The target is the large ribosomal subunit protein eL18 from a Candidatus Bathyarchaeota archaeon.

Target sequence: MKLGKSNPILIETIKILRNTAKSRKKRVWDAIANKLEKPGDIRIVNVSKLDKYLNDGDIAVVPGKVLGGGSISKRVTVAALAFSAKAKSKIESAGGRCISLRKLIEENPDGSYVKIIG

Starting nanobody, numbered sequentially rather than by an antibody scheme: QVQLQESGGGLVQAGGSLRLSCAASGSISPIKRMGWYRQAPGKQREFVAISNAGIAMYAGSVKGRFTISRDNAKNTVYLQMNSLEPEDTAVYYCNVNILNVDYWGQGTQVTVSA

Predicted complex (target, then binder):
């Protein structure tokens, strides 16, 4: 499923990222917003890529959608626009968390130690 | 050179509580992740709890009984262990991550008697 540029969830997410970057003086949120604003199809990341690049306890942002391709054994917090049911199941079964970008900002407004995947 | 000092282990009766501490020294970089692992006799080392950027994660077997917390000014992580069971008996290891390198403490023994 594609999330187009007129999608209200995407538009609101970008606004929150930009506002947080400005208010906290943290450019990581602008970097994520820039990736979400790029023209073209939404980014897709499979769980196998998360497993490859992340370590236990890592906090990752995917500026797009996470799909369930491959396997993941790392216990990670992943924030994204969307997760397939398979991706959510695999991440949670490994002991990880799947959250929205809004929830990540609420928990970690300064963006400390966030890795951008995608 | 980064050094980790665990403390707070010991012998406690089932249903009791212990609080583990691990102080990290020698780092000039901020500590990304702090956490606890444990190893029971004859078993593999297993995850207990991790704290990263104010976000805590727990193994299912300890969720609701154990609480991880940090004092970033002292580079110290704590593990409050409540409602202890004999199955919690293990050597508990502190783990920290600095610049994507993991450091491990020497461990502190926790023994829970029936």
């Amino acid at each position: 499923m594609k999330l187009g540029k007129s999608n209200p969830i995407l538009i609101e997410t970008i606004k929150i990222l930009r506002n947080t970057a400005k208010s906290r003086k943290k450019r990581v949120w602008d970097a994520i917003a820039n990736k979400l604003e790029k023209p073209g199809d939404i980014r897709i990341v499979n769980v196998s890529k998360l497993d490859k690049y992340l370590n236990d306890g890592d906090i990752a942002v995917v500026p797009g959608k996470v799909l369930g391709g491959g396997s993941i054994s790392k216990r990670v917090t992943v924030a994204a626009l969307a997760f397939s049911a398979k991706a959510k199941s695999k991440i949670e079964s490994a002991g990880g968390r799947c959250i929205s970008l809004r929830k990540l900002i609420e928990e970690n407004p300064d963006g400390s130690y966030v890795k951008i995947i995608g | 050179q980064v050094q980790l000092q665990e403390s707070g282990g010991g012998l406690v009766q089932a249903g009791g509580s212990l609080r583990l501490s691990c102080a990290a020294s020698g780092s000039i970089s901020p500590i990304k992740r702090m956490g606890w692992y444990r190893q029971a006799p004859g078993k593999q080392r297993e995850f207990v709890a991790i704290s990263n950027a104010g976000i805590a994660m727990y193994a299912g077997s300890v969720k609701g009984r154990f609480t991880i917390s940090r004092d970033n000014a002292k580079n110290t992580v704590y593990l409050q262990m409540n409602s202890l069971e004999p199955e919690d008996t293990a050597v508990y290891y502190c783990n920290v991550n600095i610049l994507n390198v993991d450091y491990w403490g020497q461990g502190t023994q926790v023994t829970v008697s029936a």

All structures and effects on binding are computed, not measured, and reflect how a structure prediction model rates the interface.

The first candidate carries Pro30Arg in the nanobody's CDR1. The starting design, which is the initial baseline, cannot be placed reliably on the target, so the proline has no assignable partners. Predicted affinity is lower. The pose stays uncertain, leaving no contacts to explain the loss.

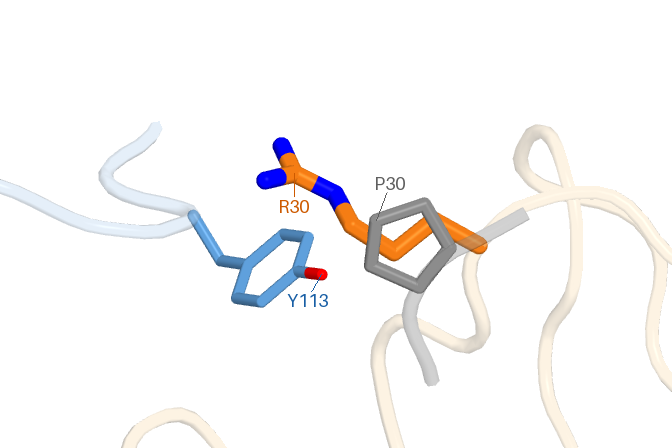
Pro30Arg is shown with target Tyr113, with the old side chain in gray, the new one in orange and the target in blue. These views use one predicted model apiece and draw its polar contacts as dashes; some don't hold up in repeat predictions, and the text doesn't count them.

Asn52Ser shortens a polar CDR2 side chain whose contacts are likewise unknown. This candidate is inferior by the score. It has no dependable pose either, so the drop cannot be traced to a particular interaction.

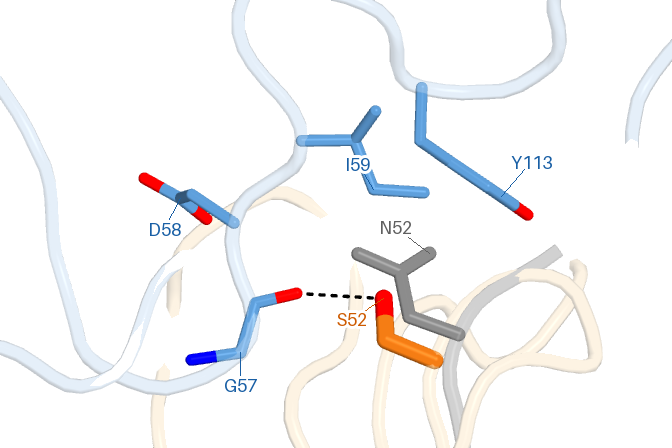
Asn52Ser is shown with target Gly57, Asp58, Ile59 and Tyr113.

In CDR1, Lys32Thr exchanges a long, positively charged side chain for a short, neutral one. The nanobody is predicted to bind more weakly. Charge or reach may matter here, although neither residue can be located against the target with confidence.

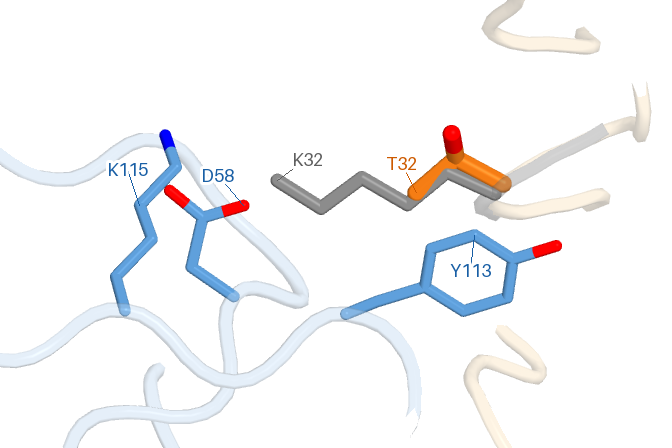
Lys32Thr appears beside target Asp58, Tyr113 and Lys115.

Ile50Arg puts a positive charge in place of a hydrophobic CDR2 residue with no established partners. The result is a lower predicted affinity. The arginine's placement is unresolved, and a preference for nonpolar character is only a tentative reading.

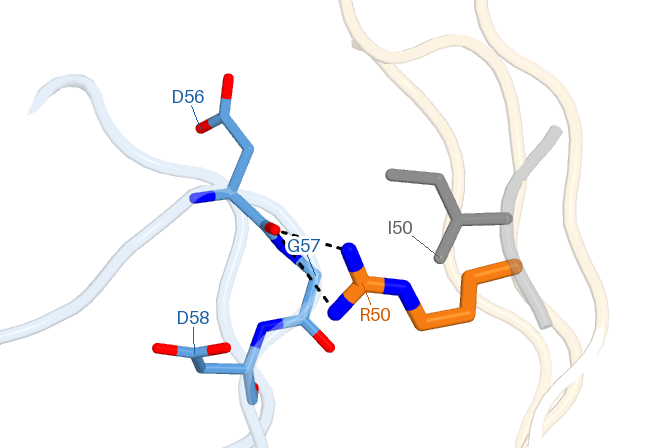
Ile50Arg is drawn with target Asp56, Gly57 and Asp58.

Lys32Arg keeps the CDR1 charge but spreads it over a broader guanidinium group. By the score, it is inferior to the baseline. No reliable pose emerges, but the result suggests that positive charge alone does not reproduce what lysine provides.

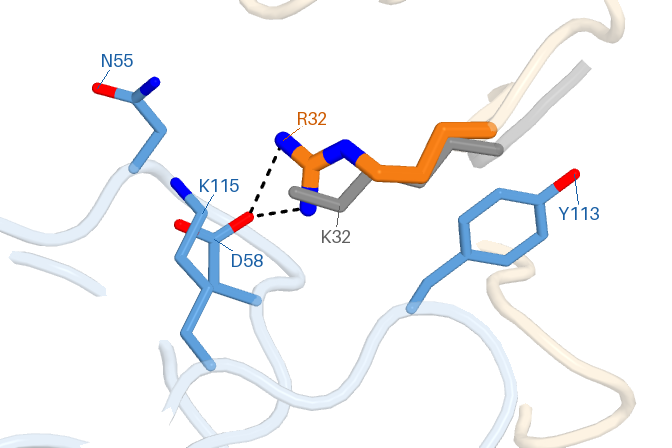
Lys32Arg is shown with target Asn55, Asp58, Tyr113 and Lys115.

Ala53Glu adds length and negative charge at a small CDR2 residue whose surroundings are undefined. Binding is predicted to be weaker. With the docking still uncertain, the effects of size and charge cannot be separated.

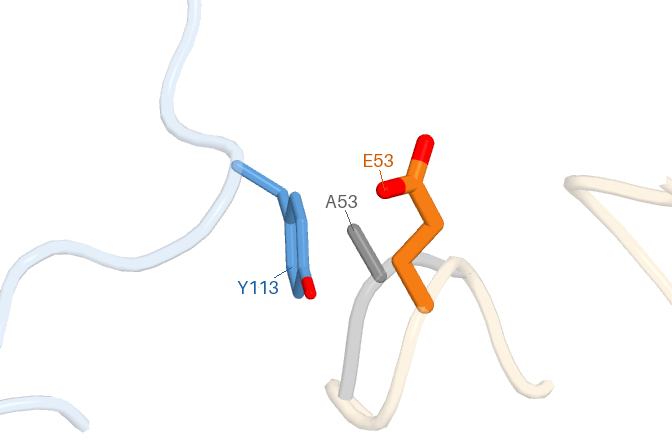
Ala53Glu is shown with target Tyr113, with the old binder laid onto the new pose.

Ile31Gln replaces a branched CDR1 hydrocarbon, also without assigned contacts, with a polar amide. Predicted affinity is lower, and the modelled complex is too uncertain to say why. The starting design remains the baseline.

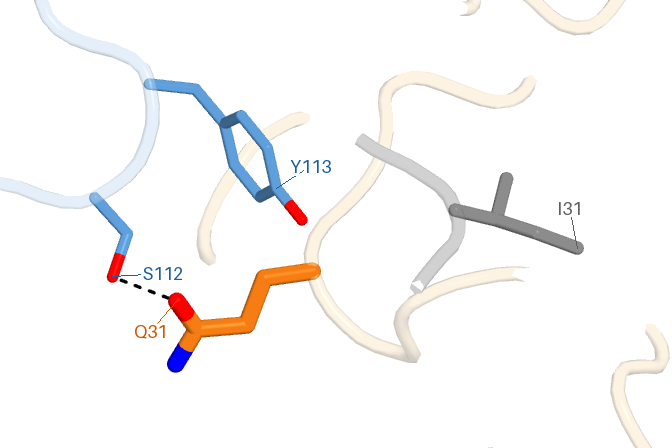
Ile31Gln appears with target Ser112 and Tyr113, with the old binder superimposed on the new pose.

Ile50Phe introduces an aromatic ring in CDR2, where the isoleucine has no defined partners. This candidate is predicted to bind more tightly and becomes the baseline. The nanobody now adopts a credible pose, with Phe50 lying against target Asp56 and Gly57. Glycine leaves the backbone of this loop accessible, and a flat ring plausibly covers it better than a branched isoleucine or a flexible, charged arginine.

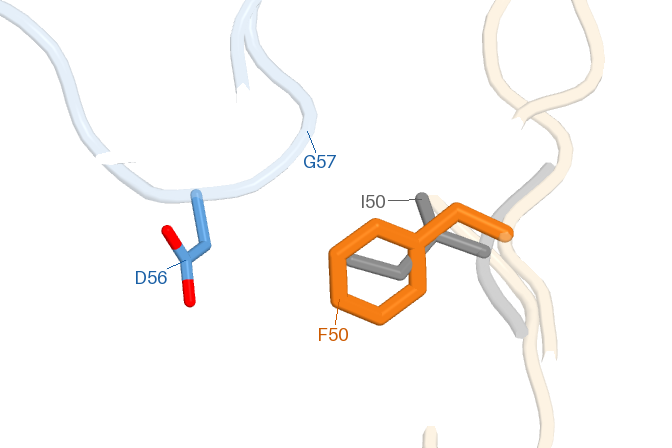
Ile50Phe is drawn with target Asp56 and Gly57.

Asn100Tyr enlarges a CDR3 residue that only grazes target Asn55. The candidate is inferior by the score and is set aside. Its pose is no longer reliable, so the tyrosine's contacts are unknown, though the ring may be hard to accommodate at this margin of the interface.

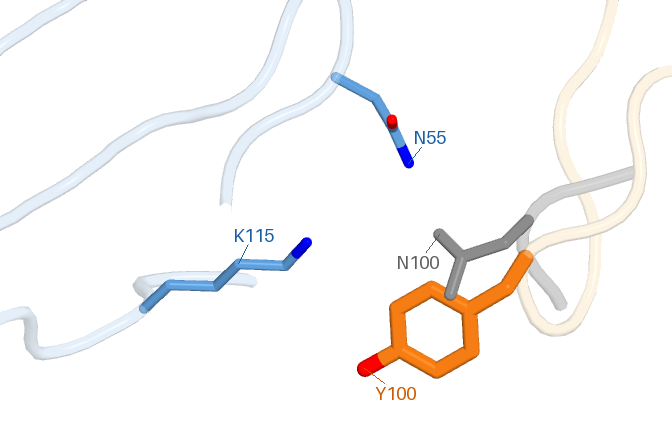
Asn100Tyr is shown with target Asn55 and Lys115.

Met57Leu alters a CDR2 residue that rests on target Arg75 and Val76. Predicted affinity is much higher, and the baseline becomes Ile50Phe+Met57Leu. Leucine keeps both partners and adds target Gly96 and Arg97. Contacts also form elsewhere: binder Phe50 meets target Arg75, and binder Ile55 meets target Thr77 and Asn108. The branched, less flexible leucine probably seats the whole of CDR2 more snugly, which would explain so large an effect from a conservative substitution.

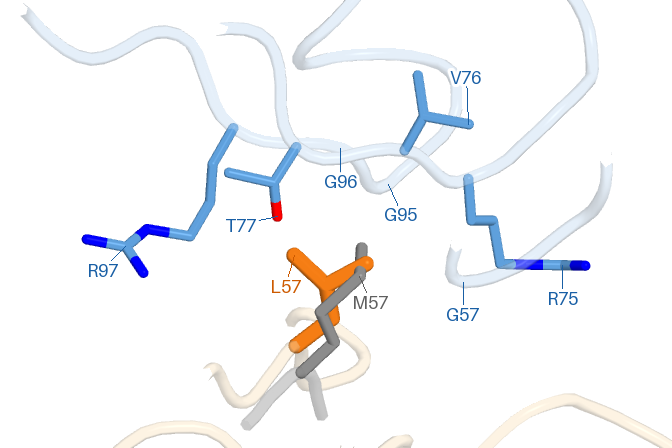
Met57Leu appears among target Gly57, Arg75, Val76, Thr77, Gly95, Gly96 and Arg97.

Ile55Leu moves the branch point of a CDR2 side chain that touches target Ile59, Thr77 and Asn108. Predicted affinity is essentially unchanged, so the baseline keeps isoleucine. Leucine retains target Ile59 and Asn108 but trades Thr77 for the helix residues Leu104 and Glu107, and the gain and loss appear to cancel.

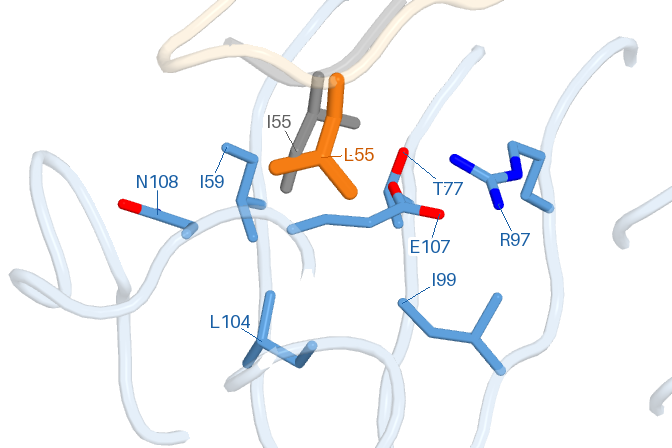
Ile55Leu is drawn with target residues including Ile59, Thr77, Leu104, Glu107 and Asn108.

Ile55Met replaces the same isoleucine, lying against target Ile59, Thr77 and Asn108, with a longer, unbranched chain. The candidate is superior by the score, and the substitution is carried forward. Methionine contacts target Ile59, Leu104, Glu107 and Asn108, just as leucine does, so the partners alone do not explain its advantage. Its flexibility and polarizable sulfur may allow a closer fit between the target's strand and helix.

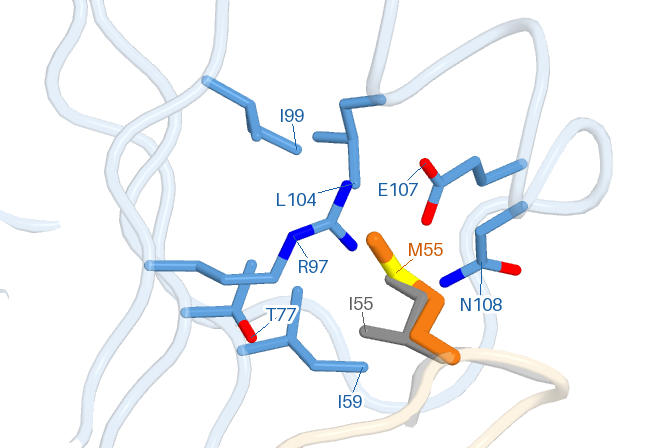
Ile55Met is shown with target residues including Ile59, Thr77, Leu104, Glu107 and Asn108.

Asn52Val removes a CDR2 amide that hydrogen-bonds to the backbone of target Gly57 and leans on Ile59. The nanobody is predicted to bind about as tightly as before, and asparagine stays. Valine lacks the hydrogen bond but sits against target Gly57, Ile59 and Tyr113. Nonpolar contact may compensate for the lost bond, something the smaller serine, tried in the starting design, would be less able to do.

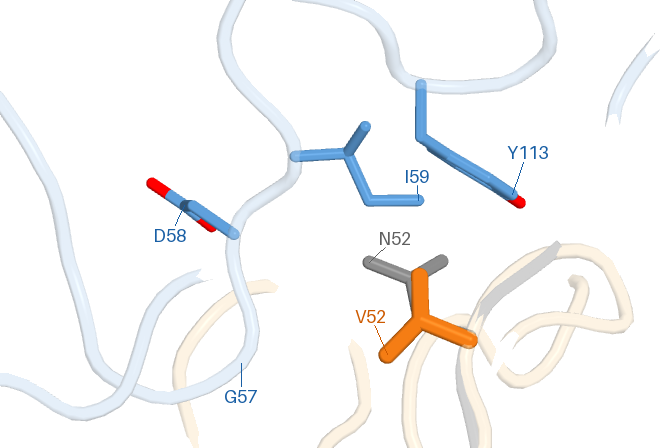
Asn52Val appears with target Gly57, Asp58, Ile59 and Tyr113.

Lys32Phe replaces a CDR1 lysine that forms a salt bridge with target Asp58 and lies along Tyr113, but also sits near the like charge of target Lys115. Predicted affinity is much lower. Phenylalanine still touches Asp58 and Tyr113, yet offers the carboxylate no countercharge. Losing the salt bridge probably outweighs any relief from repulsion. Together with the threonine and arginine results, this suggests that both the charge and the shape of lysine matter.

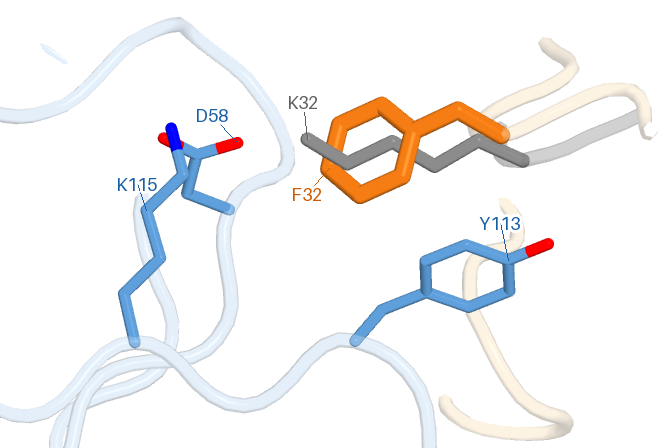
Lys32Phe is drawn with target Asp58, Tyr113 and Lys115.

Met55His places an imidazole ring where the binder's methionine contacts target Ile59, Leu104, Glu107 and Asn108. This candidate is predicted to bind far more weakly. Histidine keeps these neighbours and even forms hydrogen bonds to Glu107 and Asn108. Those bonds may not repay the cost of stripping water from a rigid, polar ring and holding it against the hydrophobic Ile59 and Leu104.

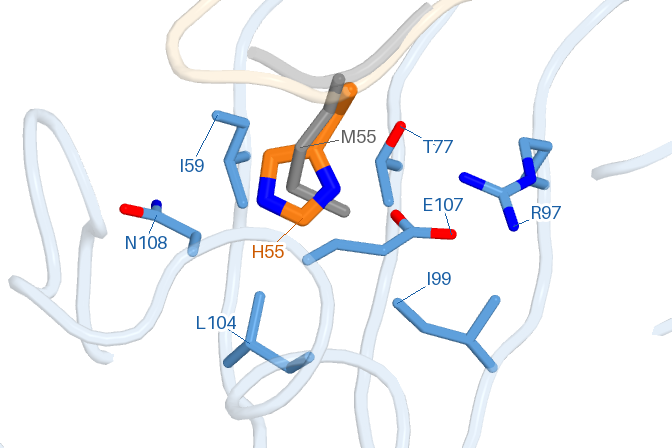
Met55His is shown with target residues including Ile59, Leu104, Glu107 and Asn108.

Pro30Ile changes a CDR1 residue that makes only glancing contact with target Tyr113. By the score the candidate is inferior, and proline is retained. Isoleucine brushes the same tyrosine just as lightly, so contacts do not account for the difference. Since arginine also fares worse here, proline may serve mainly to constrain the loop.

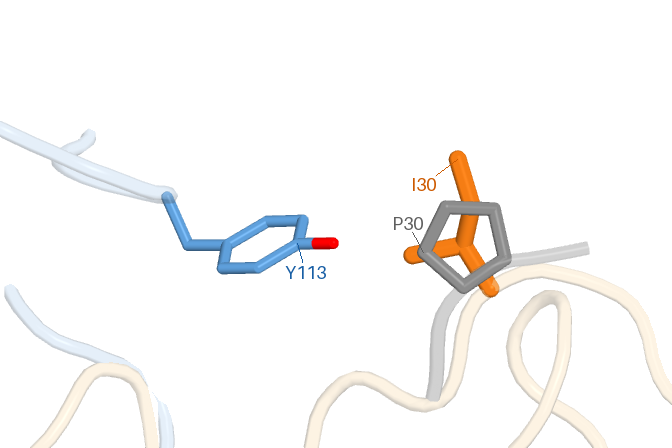
Pro30Ile appears beside target Tyr113.

Met55Val shortens the CDR2 side chain that spans target Ile59, Leu104, Glu107 and Asn108. The candidate is comparable by the score, and the baseline is unchanged. Valine withdraws from the helix and settles against the target's strand residues Ile59 and Thr77. The site therefore seems to accept nonpolar side chains in more than one arrangement, and reaching the helix is apparently not essential.

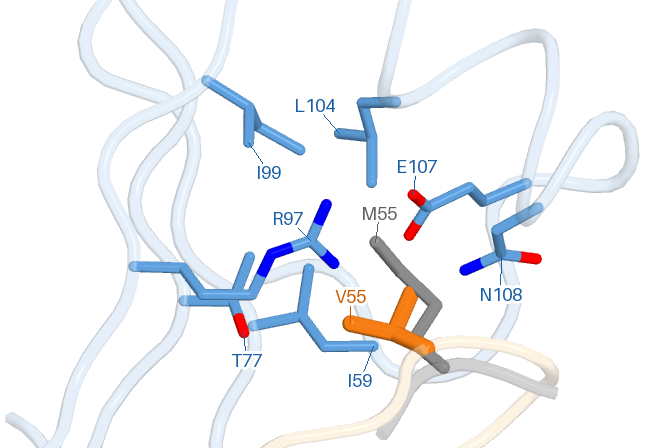
Met55Val is drawn with target residues including Ile59, Thr77, Leu104, Glu107 and Asn108.

The best design of the series is Ile50Phe+Ile55Met+Met57Leu, with every substitution in CDR2. Its predicted affinity is much higher than that of the starting nanobody, although its interface is modelled with only moderate confidence.

Final sequence: QVQLQESGGGLVQAGGSLRLSCAASGSISPIKRMGWYRQAPGKQREFVAFSNAGMALYAGSVKGRFTISRDNAKNTVYLQMNSLEPEDTAVYYCNVNILNVDYWGQGTQVTVSA

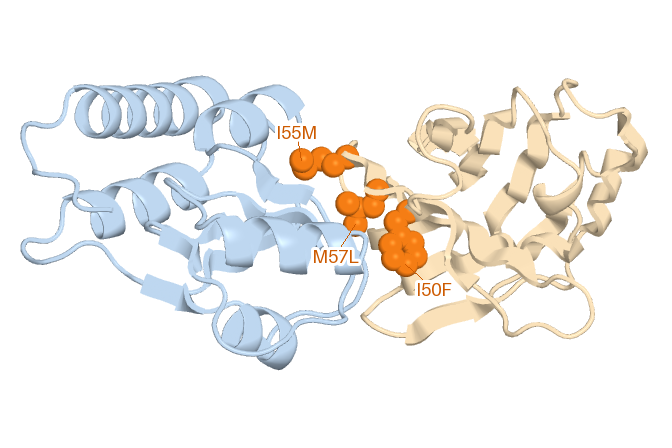
The whole final complex is shown with the target in pale blue, the binder in pale orange and the side chains of Ile50Phe+Ile55Met+Met57Leu as orange spheres.

Against this target, the predictions favor a binder that presents a largely nonpolar CDR2 with a few well-placed polar contacts. Binder position 50 does best with phenylalanine, whose ring covers target Asp56, Gly57 and Arg75. Position 57 strongly prefers leucine to methionine against target Arg75, Val76, Gly96 and Arg97. Position 55 calls for a hydrophobic side chain beside target Ile59, with methionine ahead of isoleucine and valine roughly level with methionine. In CDR1, lysine is favored at position 32, where it pairs with target Asp58, while position 52 in CDR2 accepts either asparagine or valine.

The modelled interface also includes a hydrogen bond from binder Arg33 to the backbone of target Asp56 and contact between framework Phe47 and target Arg75, neither tested by substitution, as well as binder Ala53 against target Ser112. The predictions most strongly disfavor phenylalanine at binder position 32 and histidine at 55. They also count against replacing Pro30 and against tyrosine at 100. The penalties for glutamine at 31, threonine or arginine at 32, arginine at 50, serine at 52 and glutamate at 53 come from designs without a reliable pose, so they carry over to the final interface with less certainty.